Side-chain requirements of a minibinder against a Leptospira DUF4304 protein

The target is a DUF4304 domain-containing protein from Leptospira.

Target sequence: MNLENYTKKIGKKVIQEIKSDSFFKLKCFQKFVYLIDELGFDSVKAINHGKESELSFFKTKENTNIDVRITYEMGTLPDCMIFLENKSPIKIEADKVEYPIHNKINNIILKNFASSKDYIHEIGKTWENNFSEISEELDLCVKKQADKVKLILSELHKN

Starting binder sequence: MSERFTNRKDLFRMEFKLEKMLEVALEKNPNVSEDFKERTEELIKRLDELEEDDQAAVEEAEEEYDRLKEEYFEEIRK

Structure prediction before any mutation:
């Protein structure tokens, strides 16, 4: 994928932020870019909230205010929600295939810390060194969430 | 002051994370502690009633969320 093709639509600063987080934001953008290309989404935000990373896609045209928000914090799975104007948000539920990722996360904690309390102080150092262990599982999780979002949004368009 | 949870959408995100942690803990560990379960359920309920502009309440919720997340990893280890 050539990210530079999106600079005019979503901005150079956003592109730079996506590039800077290849394990989460880039994976998310690659899986969710159909929102821009196929579904008329017209802006993207890429934000860091300390230890949590966010990528959000917005569609504001035609009085349709939809926000697809994906967040990731080390030690958890990616969270995906669809925010619709005047409705409760749609939570994209994990299925049972995502549970083994929690085991891998827990094993990483056990390898690097004497207890779960210790990881809070060292989390940044540990996760950077172990990204390869969860990279494939993270990619699968994000893909499944993107597929579910596409189905939901396609059904909304039919009605 | 919370940097992660600054608006209503962020509070929905915290709630969803708690719901997922509880679901996984119960699936992985039939002997999950009652204390962990009750505190997680209580925080979920509290988030539904919480005003996002009540910064003290949001900070307290975030602190409890962080404690429950640490305990979650202990619970799924069993």
């Amino acid at each position: 994928m050539n990210l530079e093709n999106y600079t005019k639509k979503i901005g150079k600063k956003v592109i730079q932020e996506i590039k800077s987080d290849s394990f989460f934001k880039l994976k998310c953008f690659q899986k969710f870019v159909y929102l821009i290309d196929e579904l008329g989404f017209d802006s993207v935000k890429a934000i860091n909230h300390g230890k949590e990373s966010e990528l959000s896609f917005f569609k504001t045209k035609e009085n349709t205010n939809i926000d697809v928000r994906i967040t990731y914090e080390m030690g958890t799975l990616p969270d995906c929600m669809i925010f619709l104007e005047n409705k409760s948000p749609i939570k994209i539920e994990a299925d049972k295939v995502e549970y083994p990722i929690h085991n891998k996360i827990n094993n990483i904690i056990l390898k690097n810390f004497a207890s779960s309390k210790d990881y809070i102080h060292e989390i940044g150092k540990t996760w950077e060194n172990n990204f390869s262990e969860i990279s494939e599982e993270l990619d699968l999780c994000v893909k499944k969430q993107a597929d579910k979002v596409k189905l939901i949004l396609s059904e909304l368009h039919k009605n | 002051m919370s940097e992660r949870f600054t608006n209503r959408k962020d509070l929905f995100r915290m709630e969803f994370k708690l719901e997922k942690m509880l679901e996984v803990a119960l699936e992985k560990n039939p002997n999950v502690s009652e204390d962990f379960k009750e505190r997680t359920e209580e925080l979920i309920k509290r988030l539904d009633e919480l005003e996002e502009d009540d910064q003290a309440a949001v900070e307290e919720a975030e602190e409890e969320y962080d404690r429950l997340k640490e305990e979650y990893f202990e619970e799924i280890r069993k």

All structures and binding outcomes here are computed predictions, which experiments might not bear out.

The first design, Ser2Asp, is predicted to bind far worse than the starting binder, which remains the incumbent. Ser2 lies in a binder loop with no steady hold on the target, and the variant cannot be placed reliably, so the contacts do not explain the loss.

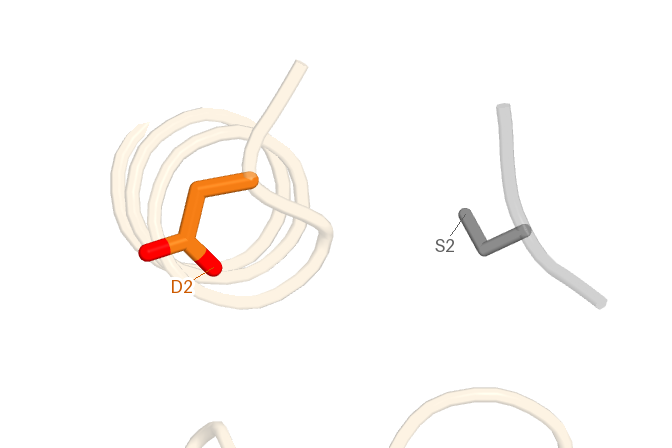
Ser2Asp on the earlier design's pose, with the old side chain gray and the new one orange; target residues, blue in close-ups, are too distant to appear. The close-ups each come from a single predicted structure, whose polar contacts are dashed; the text follows the consensus of the predictions, so the two can differ.

Arg4Ser/Arg77Tyr is expected to reduce affinity sharply. In the incumbent, loop residue Arg4 rests against target His49 and forms a salt bridge with target Glu73, while Arg77 in helix 3 lies against target Leu110. The variant has no dependable bound structure, and either change could be responsible.

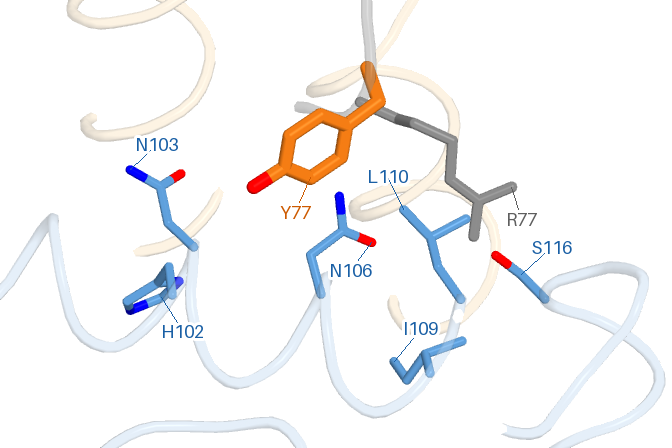
Arg77Tyr on the earlier pose, near target Asn106, Ile109, Leu110 and Ser116.

Arg13Met outperforms the starting binder in silico and becomes the incumbent. Arg13, in helix 1, pairs with target Glu52 but also brings its positive charge close to target Arg69. Methionine gives up the salt bridge and packs against target Arg69, Thr71, Asp79, Met81 and Phe83. A flexible, neutral side chain probably suits this partly hydrophobic strand surface because it fills the space without repulsion. Binder Lys17 also gains a hydrogen bond to target Thr71.

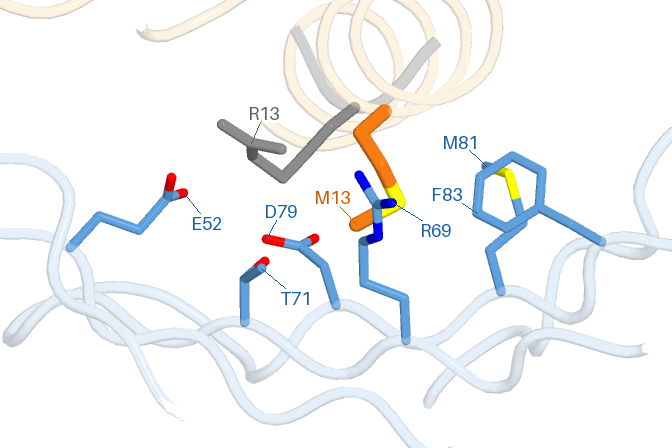
Arg13Met among target Glu52, Arg69, Thr71, Asp79, Met81 and Phe83.

With Phe12Ala/Met13Arg, predicted binding is much worse, and no reliable complex emerges. The design undoes the methionine packing and removes the neighbouring ring that covers target Met81, Phe83 and Pro89. Since the starting binder forms an interface with Arg13, the small alanine probably adds to the damage.

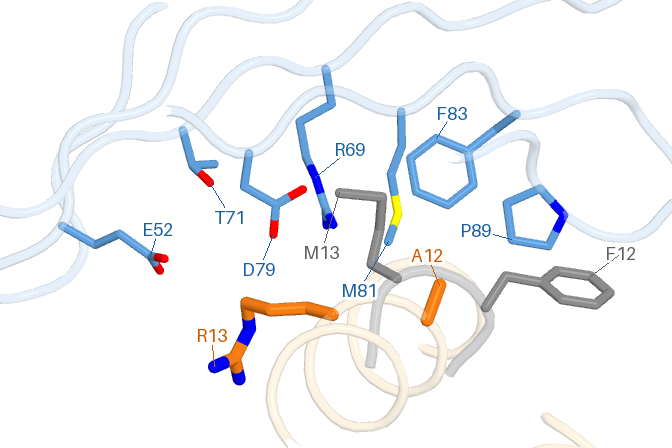
Phe12Ala/Met13Arg with target Glu52, Arg69, Met81, Phe83 and Pro89.

Glu19Pro/Lys69Phe underperforms by a wide margin in silico. Each change removes a salt bridge, from binder Glu19 to target Lys91 and from binder Lys69, in helix 3, to target Glu73. Proline, lacking a backbone amide hydrogen, may also distort helix 1. The variant's placement is uncertain, and these effects cannot be separated.

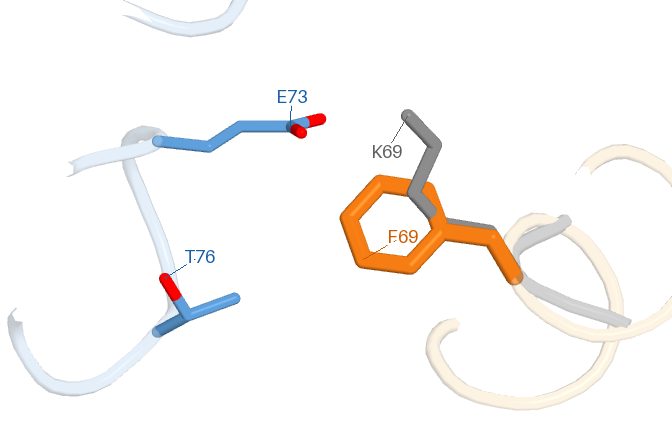
Lys69Phe on the earlier pose, beside target Glu73 and Thr76.

Lys17His/Glu23Ala leaves predicted affinity about the same and is not kept. In helix 1, Lys17 forms salt bridges with target Glu52 and Asp79, whereas histidine touches target Thr76 and hydrogen-bonds to Asp79. Ala23 only grazes target Tyr99 but removes a negative charge near target Glu93. The gains and losses may cancel.

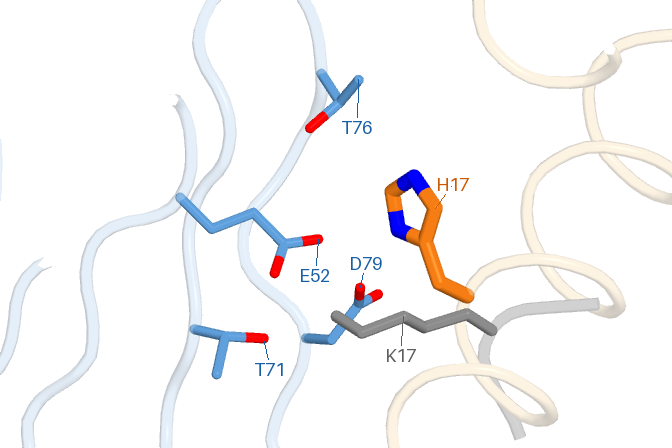
Lys17His with target Glu52, Thr71, Thr76 and Asp79.

For Arg4Ser/Glu74Phe, a large reduction in affinity is expected, with no trustworthy binding arrangement. Binder Arg4 now pairs with target Glu52 while still touching His49, and Glu74 in helix 3 has no stable target partner. Both designs containing Arg4Ser fare badly, which suggests that the arginine matters, although neither isolates it.

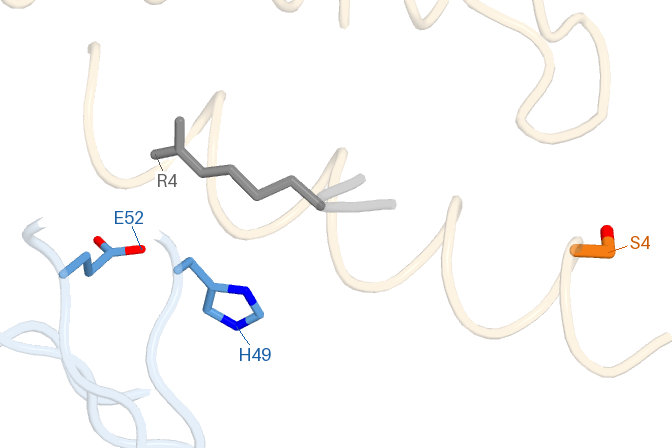
Arg4Ser on the earlier pose, next to target His49 and Glu52.

Lys9Thr/Lys20Glu is predicted to bind far worse. Both helix 1 lysines meet target carboxylates: Lys9 pairs with Asp67, and Lys20 pairs with Asp79 while hydrogen-bonding to the backbone of target Pro78. Threonine is short and neutral, and glutamate would face a like charge. Lost charge complementarity is thus a plausible cause, though the variant yields no reliable structure to inspect.

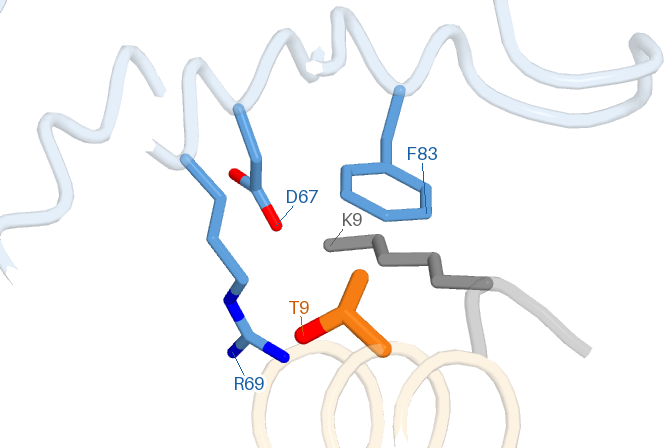
Lys9Thr with target Asp67, Arg69 and Phe83.

Phe12Tyr/Met21Lys is expected to enhance affinity, and both helix 1 changes join Met13 in the incumbent. Tyr12 preserves the packing on target Met81, Phe83 and Pro89. Met21 has no lasting target contact, whereas Lys21 forms a salt bridge with target Glu73, which also gains a hydrogen bond from binder Tyr65. Elsewhere, binder Met1 meets target Phe58 and Arg4 leaves target His49. The new charge pair is an attractive explanation, but the tyrosine may contribute too.

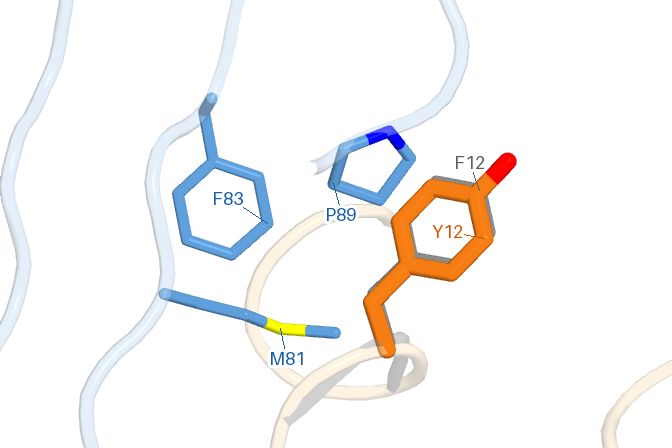
Phe12Tyr against target Met81, Phe83 and Pro89.

Val24Ile/Lys28Arg is predicted to bind better and is carried forward. These positions, further along helix 1, face a target helix. Ile24 keeps valine's contacts with target Tyr99 and His102 using a larger hydrophobic group. Arg28 retains the hydrogen bond to target Asn103 and adds packing on Tyr99 and Pro100. Binder Ile76 also gains contacts with target His102 and Asn103. Fuller coverage of this helix probably underlies the pair's benefit.

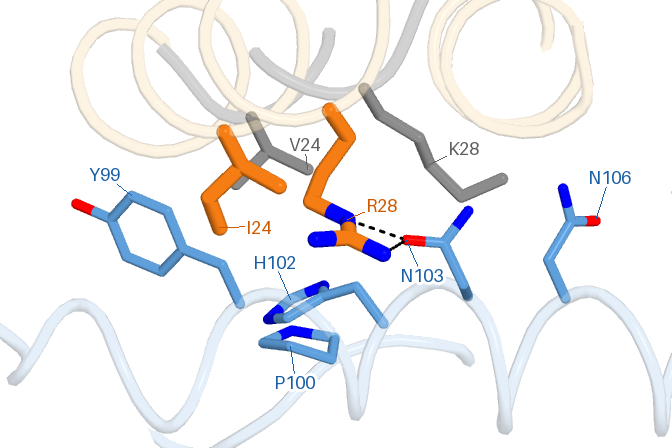
Val24Ile/Lys28Arg with target Tyr99, Pro100, His102 and Asn103.

In silico, Met13Tyr/Ile76Lys greatly underperforms the incumbent and finds no convincing placement. A rigid tyrosine ring may not fit where Met13 nestles against the target strands. Lysine, meanwhile, introduces a charge where Ile76 of helix 3 lies against target His102 and Asn106. Either could disrupt the interface.

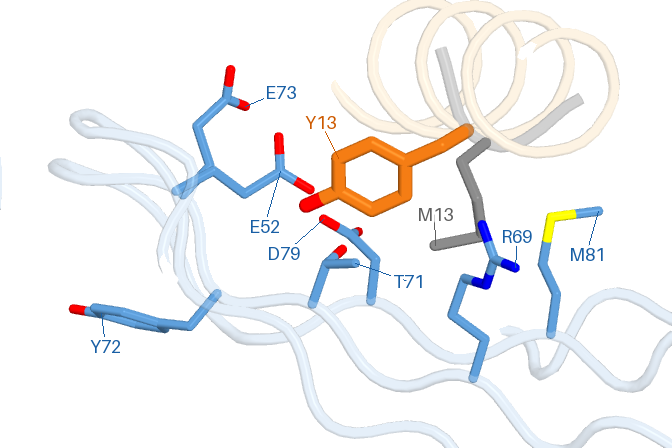
Met13Tyr on the earlier pose, among target Glu52, Arg69, Thr71, Asp79 and Met81.

Glu23Gln/Tyr65Lys is expected to reduce affinity. Gln23 keeps the hydrogen bond and packing with target Tyr99 while removing the like charge near target Glu93. Lys65, in helix 3, loses the tyrosine's hydrogen bond and packing with target Glu73 and forms no steady replacement despite its complementary charge. That loss seems the likelier cause, although other contacts also lapse, including binder Tyr72 with target His102.

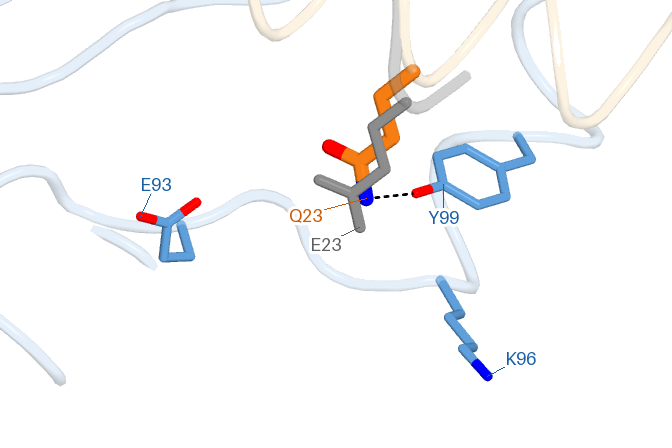
Glu23Gln with target Glu93, Lys96 and Tyr99.

Ser2Asp, applied to the present incumbent, leaves predicted binding essentially unchanged and is not adopted. Neither side chain engages the target steadily, though binder Arg4 slips off target His49. The earlier collapse with this change therefore seems to reflect its sequence background or prediction uncertainty more than a need for serine.

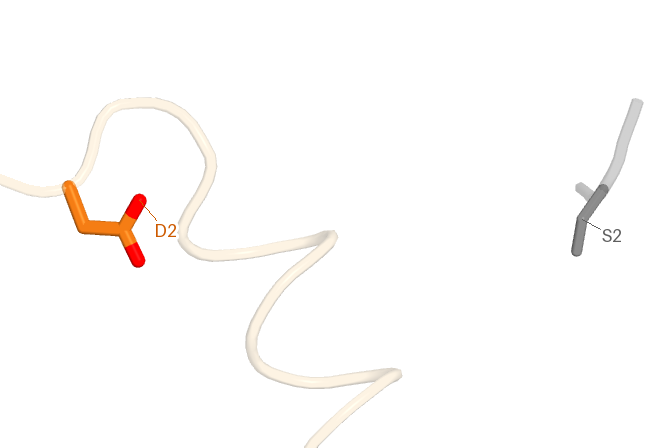
Ser2Asp with the old binder laid onto the new pose and no target residue near enough to draw.

Lys20Arg is predicted to bind worse. Although the charge is conserved, arginine loses the salt bridge to target Asp79 and the hydrogen bond to the Pro78 backbone, and merely brushes target Asp79, Ile92, Glu93 and Ala94. Binder Glu23, Ile24 and Arg28 also lose their packing on target Tyr99. The site appears to fit lysine's compact ammonium group better than a broad guanidinium.

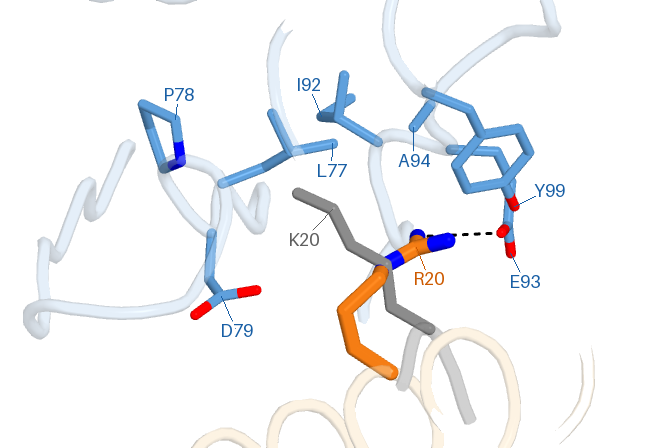
Lys20Arg with target Pro78, Asp79, Ile92, Glu93, Ala94 and Tyr99.

Ile24Arg/Arg77Asp underperforms in silico. Arg24 abandons target Tyr99 and His102 for salt bridges with target Glu73 and Asp79, and Asp77 gives up the packing on target Leu110. The binder shifts, gaining further charge pairs but separating its Tyr12 from target Met81. The new salt bridges apparently do not repay the lost packing.

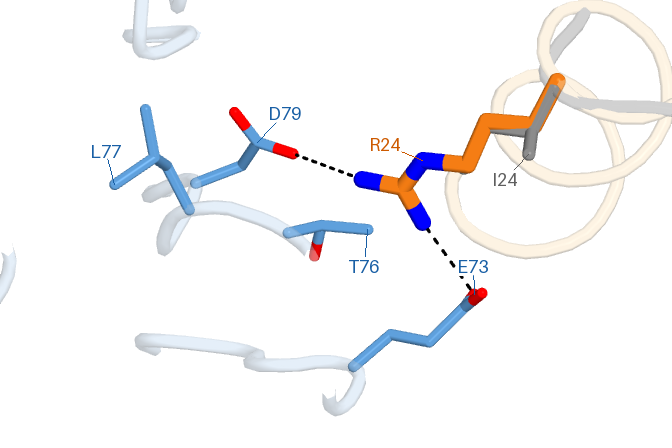
Ile24Arg with the old binder laid onto the new pose, near target Glu73, Thr76, Leu77 and Asp79.

Tyr12Met has no appreciable effect on predicted affinity, so the incumbent stands. Methionine still lies against target Phe83 and Pro89, though no longer Met81. Taken with the phenylalanine, tyrosine and alanine designs, this suggests that position 12 needs hydrophobic bulk more than an aromatic ring.

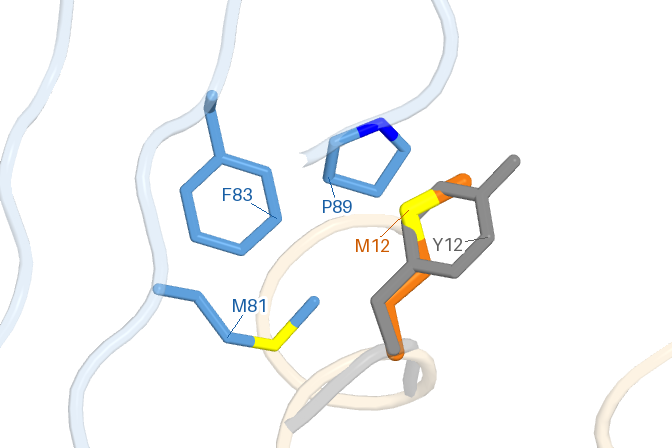
Tyr12Met with target Met81, Phe83 and Pro89.

The best design overall carries Phe12Tyr/Arg13Met/Met21Lys/Val24Ile/Lys28Arg. It is predicted to bind far better than the starting binder, and its interface is modelled with confidence.

Final binder sequence: MSERFTNRKDLYMMEFKLEKKLEIALERNPNVSEDFKERTEELIKRLDELEEDDQAAVEEAEEEYDRLKEEYFEEIRK

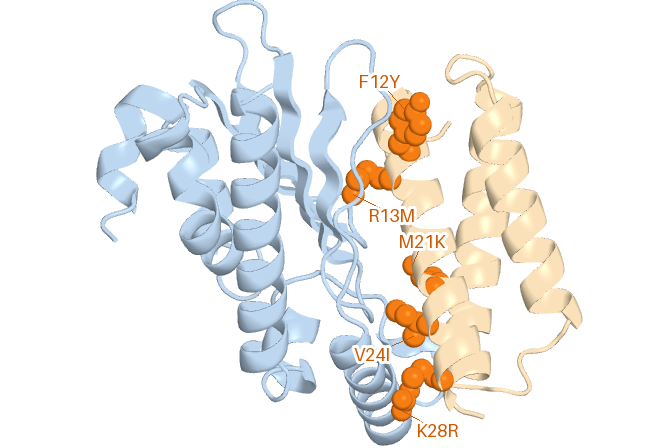
The final complex, with the target pale blue, the binder pale orange and the side chains that differ from the start as orange spheres.

The predictions favor a binder whose helix 1 lays uncharged bulk on the target surface around Met81 and Phe83, with methionine at position 13 and a sizeable side chain such as tyrosine, phenylalanine or methionine at 12. Around this patch they favor complementary charges: binder Arg4, Lys9, Glu19 and Lys20 face target Glu52, Asp67, Lys91 and Asp79, respectively, while binder Lys21, Tyr65 and Lys69 converge on target Glu73. The target's helical stretch from Tyr99 to Leu110 is best served by packing and hydrogen bonds from binder Ile24, Arg28, Ile76 and Arg77. Most of these preferences rest on paired changes; those at positions 12, 13 and 20 also have support from single ones.

The predictions disfavor arginine at binder position 13, beside target Arg69, and at 20, where conserving charge is not enough. Less certainly, they argue against shortening binder residues 4, 9 or 12, placing a ring at 13 or an acid at 20, putting proline in helix 1, removing the partners of target Glu73, and trading hydrophobic packing at binder positions 24 or 76 for charge.